Interviewer: The target is an archaeal PPC domain-containing protein, with this sequence: MRRQLAKKACKKRQEKEGNFKKKEGERIAEIKILKLKDGEDVLESLGEFALKNSINHALIKEASGKVRDFEISGFAGKGSIENTADKSPREVLAVSGQIMVSKGVPNVHLKVSVSRPGLSAVSGLLLRGKAADSLEIAVQKSETGKIIYA

The starting nanobody, numbered sequentially along its chain, is: DVQLVESGGGLVNPGGSLRLSCAASGRISSRILVGWFRQAPGKEREFVVAILLEGSPPDAVSLEGRFTISRDNAKNTVYLQINSLRPEDTAVYYCASYRLRGSVNPDDPSDWDYWGQGTLVTVSS

In silico complex, binder last:
């Protein structure tokens, strides 16, 4: 259910923004879906996706699916950082982040919340991870309107 | 594991153009970036631009109109086209490779995995 609703909400939001308002400066949000098969690296795939789609800046909006073989870094209180790693498939509950491409080099910053046994979750910066079974990620391309002098 | 050989350097007049080549060989895996650095006399090595060596288009990216990086996927070769050459473009140009890992500081040469030996570009004054 969450996977289908997230996908529908992403599509509706894109259409609403594209059809309802135009602002000075011509900003138009564009949503693209990255689909990962089992075993595909999440961060590497997001970086490659940005390059292939000529994306210079993007927000990571929603995701549906599972990750495995991951490591997440999070604030543990008292100014410390703790890493949590797990090989087991876990459902992605929420995502946020961005992709920046500068001079052909992508940088991906992805925060995730993933499920754990016992109705708990772990959240933080994804350091590494692979799609488990499947993972779909909604990426909102930002207008980066670089004015070319000529 | 990856070997890089630059070529195409030489002496050129101001306002001219030059195309540098970087031929990659060895163990070429997916998601390899090939980038160009340059080092002018007495200066630190600086990052110029990179492109993904293999995979679907784009096959070329322009940077500010004077520099275009492109690739020939079939030959595992990356090119740097430099137009409107200026004396300050005089430098040794290096290519380097980097396997995508998420985050990287491209301006830090230590983040790049393999390096070529360099090719000299001299723009006369």
């Amino acid at each position: 259910m969450r996977r289908q609703l997230a996908k529908k909400a992403c599509k509706k939001r894109q259409e609403k923004e594209g059809n309802f308002k135009k602002k000075e400066g011509e900003r138009i949000a564009e949503i693209k879906i990255l689909k990962l098969k089992d075993g595909e690296d999440v961060l590497e795939s997001l970086g490659e996706f940005a390059l292939k789609n000529s994306i210079n800046h993007a927000l990571i909006k929603e995701a549906s699916g599972k990750v495995r073989d991951f490591e997440i870094s999070g604030f543990a209180g008292k100014g410390s950082i703790e890493n949590t790693a797990d090989k087991s498939p876990r459902e992605v509950l929420a995502v946020s982040g961005q992709i920046m491409v500068s001079k052909g080099v992508p940088n991906v910053h992805l925060k995730v919340s993933v499920s754990r046994p016992g109705l708990s979750a772990v959240s933080g910066l994804l350091l590494r991870g692979k799609a488990a079974d499947s993972l779909e990620i909604a990426v909102q391309k930002s207008e980066t309107g670089k004015i070319i002098y000529a | 594991d990856v070997q890089l050989v630059e070529s195409g350097g030489g002496l050129v007049n101001p306002g001219g153009s030059l195309r540098l080549s970087c031929a990659a060989s060895g163990r070429i895996s997916s998601r390899i970036l090939v980038g160009w650095f340059r080092q002018a006399p007495g200066k630190e090595r600086e990052f110029v631009v990179a492109i993904l060596l293999e995979g679907s288009p784009p096959d070329a990216v322009s940077l500010e109109g004077r520099f275009t990086i492109s690739r020939d996927n079939a030959k595992n070769t990356v090119y740097l086209q430099i137009n409107s050459l200026r004396p300050e473009d005089t430098a040794v140009y290096y290519c380097a490779s980097y396997r995508l890992r998420g985050s990287v500081n491209p301006d830090d040469p230590s983040d790049w995995d393999y390096w070529g030996q360099g090719t000299l570009v001299t723009v006369s004054s």

Designer: All structures and binding changes here come from computer predictions, not laboratory measurements.

Interviewer: What does Asp111→Glu do in the binder's CDR3?

Designer: It is predicted to strengthen binding, and this mutant becomes the working design. The contacts don't explain why. Glutamate keeps the negative charge and extends it by a methylene, but neither side chain has a lasting contact with the target. Elsewhere, the binder's Leu33 and Trp112 actually stop packing against target Val105.

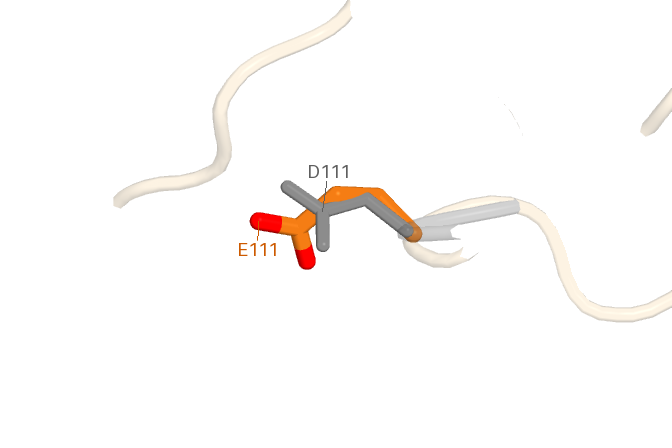
Asp111→Glu, with no target residue near enough to draw; close-ups show the old side chain in gray, the new one in orange and target residues in blue. Each close-up shows one of several predicted models, with close polar atoms joined by dashes; the description keeps to bonds found in a majority of the models.

Interviewer: How does Pro57→Thr in CDR2 fare?

Designer: Predicted affinity is about the same, so the working design stays as it is. The proline only grazes Lys52 on the target's helix, whereas threonine packs against both Leu51 and Lys52. Meanwhile, the binder's Ser56 loses its packing on Lys52, so the gain and loss may cancel.

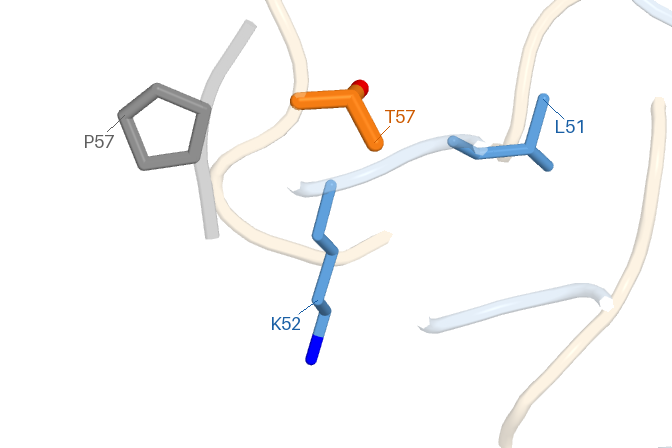
Pro57→Thr, shown with target Leu51 and Lys52.

Interviewer: What about Ser103→Ala in CDR3?

Designer: It makes no real difference to predicted binding and isn't kept. The serine hydrogen-bonds to Asn107 on a target strand. Alanine has no hydroxyl and simply rests against that residue. This suggests the hydrogen bond is dispensable, perhaps because water competes well for the same partners.

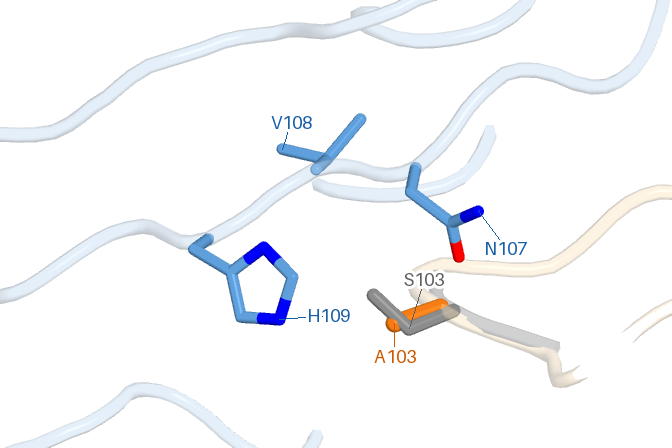
Ser103→Ala, shown with target Asn107, Val108 and His109.

Interviewer: And Ser56→Gly in CDR2?

Designer: The complex is predicted to be about as stable as before, and the serine stays. It packs against target Lys52, which glycine, lacking a side chain, hardly reaches. The binder's Leu52 picks up packing on that lysine instead, which may compensate.

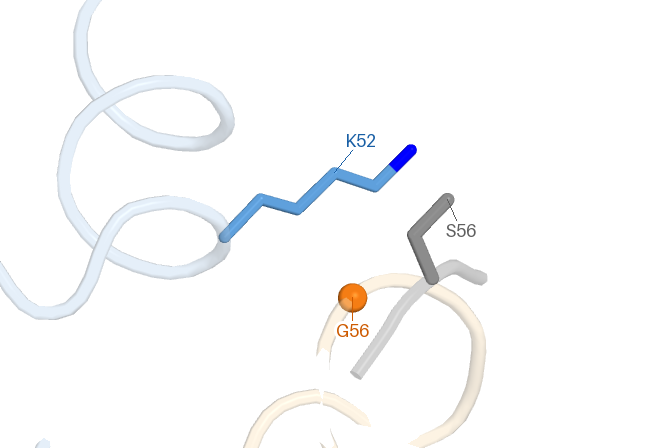
Ser56→Gly, shown with target Lys52.

Interviewer: What happens with Arg99→His in CDR3?

Designer: Predicted affinity is essentially unchanged, so the working design keeps arginine. Its salt bridge to Glu44 on the target's helix gives way to a hydrogen bond and packing from the histidine. The binder's Leu33 also regains target Val105, while its Ser56 loses target Lys52. Histidine is mostly uncharged at neutral pH, so a polar partner for Glu44 seems to be enough at this position.

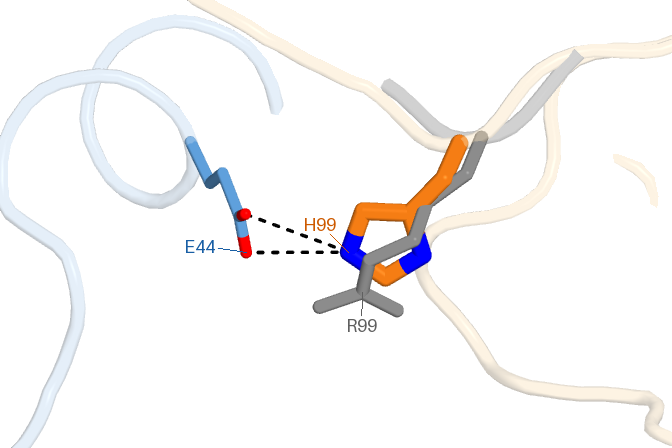
Arg99→His, shown with target Glu44.

Interviewer: How does Ala50→Tyr in CDR2 turn out?

Designer: It is predicted to weaken binding greatly and is set aside. The alanine's backbone hydrogen-bonds to the backbone of Lys103 in a target loop. With tyrosine, the prediction finds no reliable binding arrangement, so there are no new contacts to interpret. A plausible reading is that backbones lying so close together leave no room for an aromatic ring.

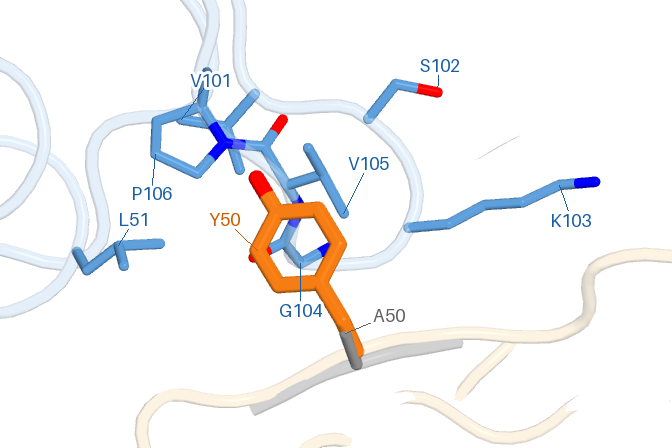
Ala50→Tyr laid onto the working design's pose, with target Leu51 and the stretch from Val101 to Pro106.

Interviewer: What does Arg101→Glu do in CDR3?

Designer: Predicted affinity is much lower, and the substitution is dropped. The arginine makes only glancing contact with target Glu44 and Pro106. Glutamate reverses the charge and puts it close to Glu44. Repulsion is a likely contributor, though this mutant alone can't separate that from the cost of losing arginine.

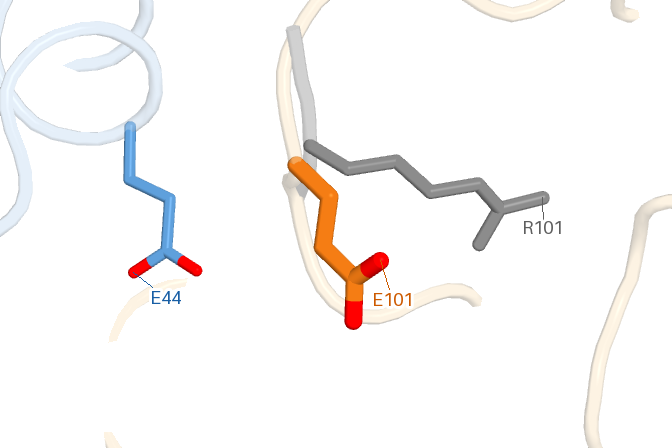
Arg101→Glu, shown with target Glu44.

Interviewer: And Pro106→Asp in the binder's CDR3?

Designer: This is predicted to destabilize the complex, so the proline stays. It packs against target Val105, while aspartate only brushes Val105 and Asn107. The binder's Gly102 loses its backbone hydrogen bond to target Val108, its Ser103 loses the bond to target Asn107, and its Ser56 comes off target Lys52. A new hydrogen bond from the backbone of binder Asn105 to target Asn107 apparently doesn't make up for that. Proline may both supply a nonpolar surface and hold the loop in shape.

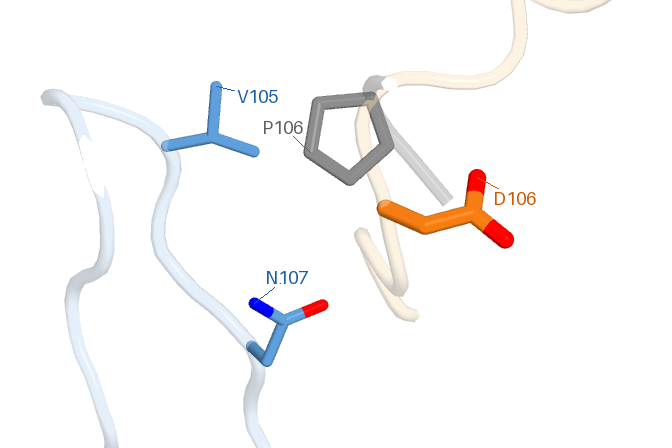
Binder Pro106→Asp, shown with target Val105 and Asn107.

Interviewer: What is the result of Arg101→Met?

Designer: Predicted affinity falls sharply, and the working design is unchanged. Methionine still skims target Glu44, but the light contact with target Pro106 goes, as does binder Ser56's packing on target Lys52. Methionine is neutral, so repulsion can't be the explanation here. What it shares with the glutamate mutant is the missing arginine. I infer that the positive charge helps near this acidic helix even without a salt bridge, or that arginine supports the loop's conformation.

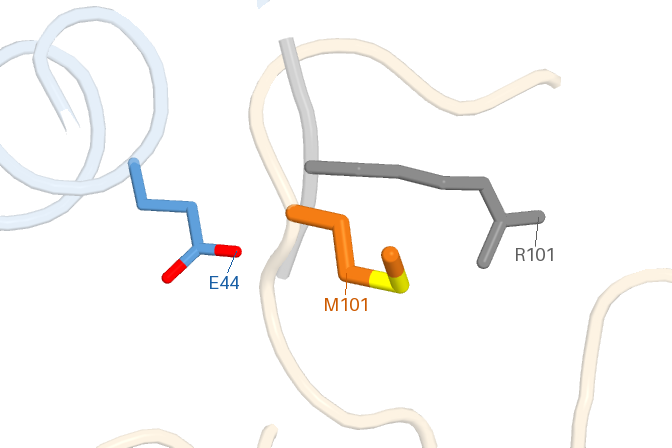
Arg101→Met, shown with target Glu44.

Interviewer: How about Arg31→His in CDR1?

Designer: Binding is predicted to weaken, so arginine is retained. It packs against target Glu44 and Glu48, forms salt bridges with them and hydrogen-bonds to Ser45. Histidine keeps packing and makes hydrogen bonds with the glutamates, but the salt bridges and the Ser45 bond disappear. The binder also gains packing from Leu33 to target Val105 and from Leu52 to target Glu48. Unlike position 99, this site seems to need arginine's full charge and reach.

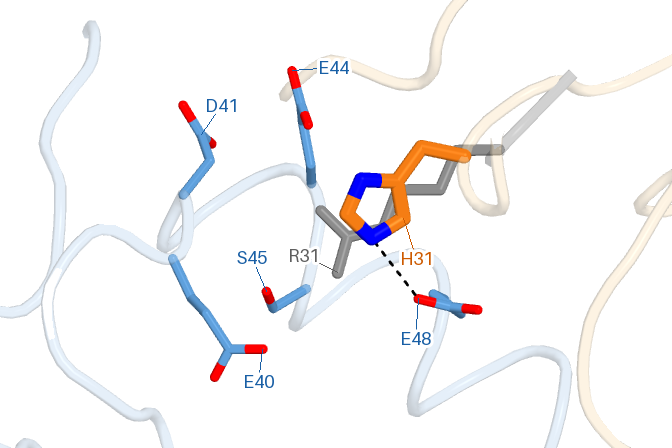
Arg31→His, shown with target Glu40, Asp41, Glu44, Ser45 and Glu48.

Interviewer: What comes of Leu52→Asp in CDR2?

Designer: It is predicted to destabilize the complex severely and isn't carried forward. In the working design, the leucine lies lightly against target Glu48 and Leu51. The aspartate mutant has no dependable modelled placement on the target, so any reason is tentative. A carboxylate would probably suit neither neighbor, since Glu48 would repel it and Leu51 offers nothing to replace the water around it.

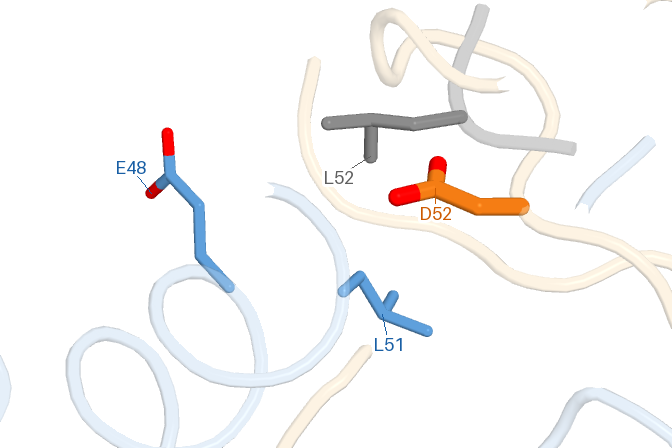
Leu52→Asp, shown with target Glu48 and Leu51.

Interviewer: And the binder's Pro106→Phe?

Designer: This mutant has far lower predicted affinity and is discarded. Phenylalanine keeps proline's packing on target Val105 and extends it to Ser102. The binder's Leu33 also regains target Val105, while its Ser56 loses target Lys52. Those contacts don't account for such a large drop. Since both a charged and a hydrophobic replacement do worse, proline's compact ring and backbone constraint are probably what matter.

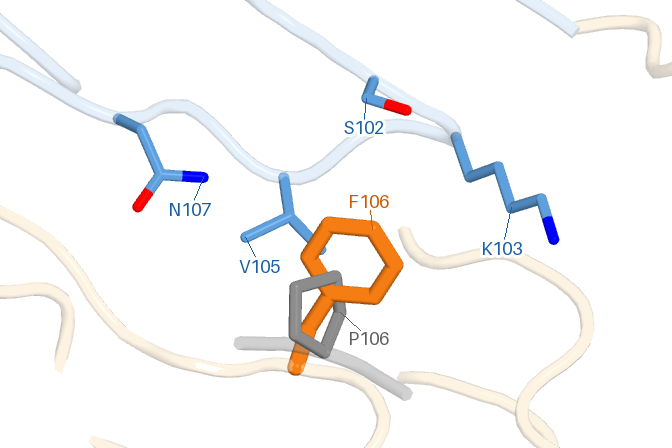
Binder Pro106→Phe, shown with target Ser102, Lys103, Val105 and Asn107.

Interviewer: What does Ala50→Glu do?

Designer: Predicted binding is much weaker, and alanine stays. Where alanine pairs its backbone with target Lys103, the glutamate mutant yields no trustworthy model of the complex. A nearby lysine evidently doesn't guarantee a useful salt bridge. As with tyrosine, the side chain may be too large for the space.

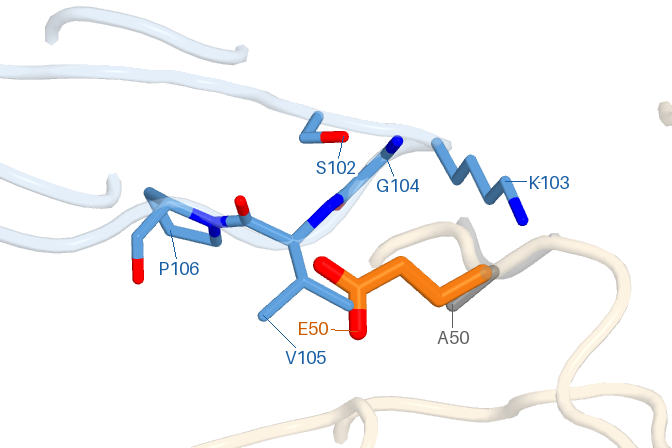
Ala50→Glu laid onto the working design's pose, with target Ser102 through Pro106.

Interviewer: And Ala50→Met?

Designer: It is predicted to weaken binding substantially, so it isn't adopted. Methionine preserves the backbone hydrogen bond with target Lys103 and packs against Gly104 and Val105, but the nanobody shifts on the target. Binder Arg31 loses its packing on target Glu44 and its hydrogen bond to Ser45. At target Lys52, binder Leu52 gains packing and binder Ser56 trades packing for a backbone hydrogen bond. With aromatic, acidic and flexible nonpolar replacements all faring poorly, size is the likeliest common cause.

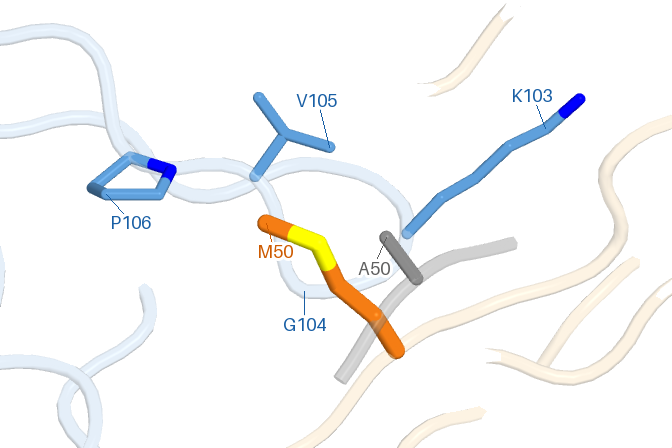
Ala50→Met, shown with target Lys103, Gly104, Val105 and Pro106.

Interviewer: What about Leu33→Ile in CDR1?

Designer: Predicted affinity is higher, and this mutant becomes the working design. Leucine sits at the fringe of target Leu51, Gly104 and Pro106, and isoleucine keeps only the faint contacts with Leu51 and Gly104. Moving the branch closer to the backbone might steady this part of the nanobody, but the contacts themselves don't explain the gain.

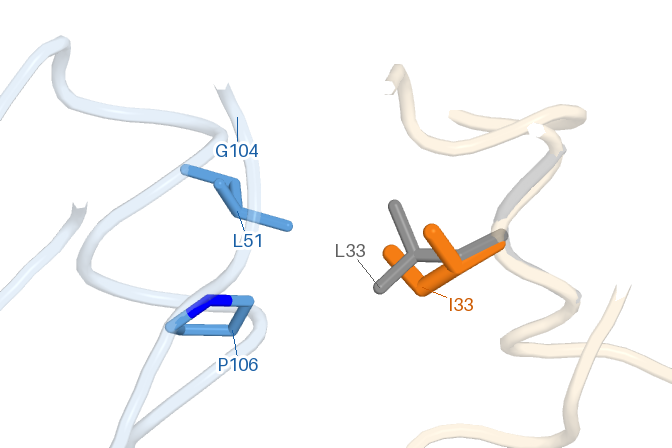
Leu33→Ile, shown with target Leu51, Gly104 and Pro106.

Interviewer: Which design is best overall?

Designer: The one carrying Leu33→Ile/Asp111→Glu. Its predicted affinity is much higher than the starting nanobody's, and its interface is modelled with confidence. Its sequence is: DVQLVESGGGLVNPGGSLRLSCAASGRISSRIIVGWFRQAPGKEREFVVAILLEGSPPDAVSLEGRFTISRDNAKNTVYLQINSLRPEDTAVYYCASYRLRGSVNPDDPSEWDYWGQGTLVTVSS

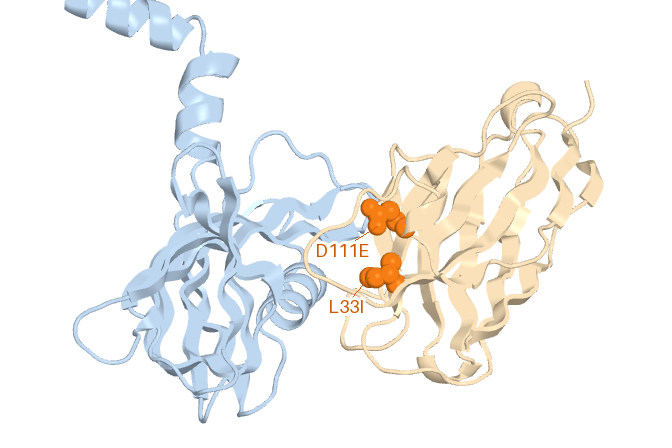
The final complex, with the target in pale blue, the binder in pale orange and the Leu33→Ile/Asp111→Glu side chains as orange spheres.

Interviewer: So what does this target want from a binder?

Designer: On the target's acidic helix, the predictions favor positive charge. Binder Arg31 bridges Glu44 and Glu48, and Arg101 matters despite its sparse contacts, while position 99 accepts arginine or histidine opposite Glu44. Nonpolar side chains cover the neighboring surface, with binder Leu52 on target Leu51 and binder Leu100 on target Gly47, Glu48 and Pro106.

Along the target's loop and strand, they favor close backbone pairing. A small Ala50 bonds to target Lys103, and the backbones of binder Gly102 and Val104 bond to target Val108 and Asn107, respectively. The binder's Pro106 rests on target Val105. Framework Phe47, Val49 and Leu63 pack around target Lys103, though those positions remain untested.

The predictions argue against larger residues at binder position 50, acidic ones at 52 or 101, and replacing Arg31, Arg101 or Pro106. Positions 56, 57 and 103 tolerate the modest changes tried. The predicted gains come from conservative substitutions with little or no target contact, Ile33 and Glu111, which leave the salt bridges and backbone pairing intact.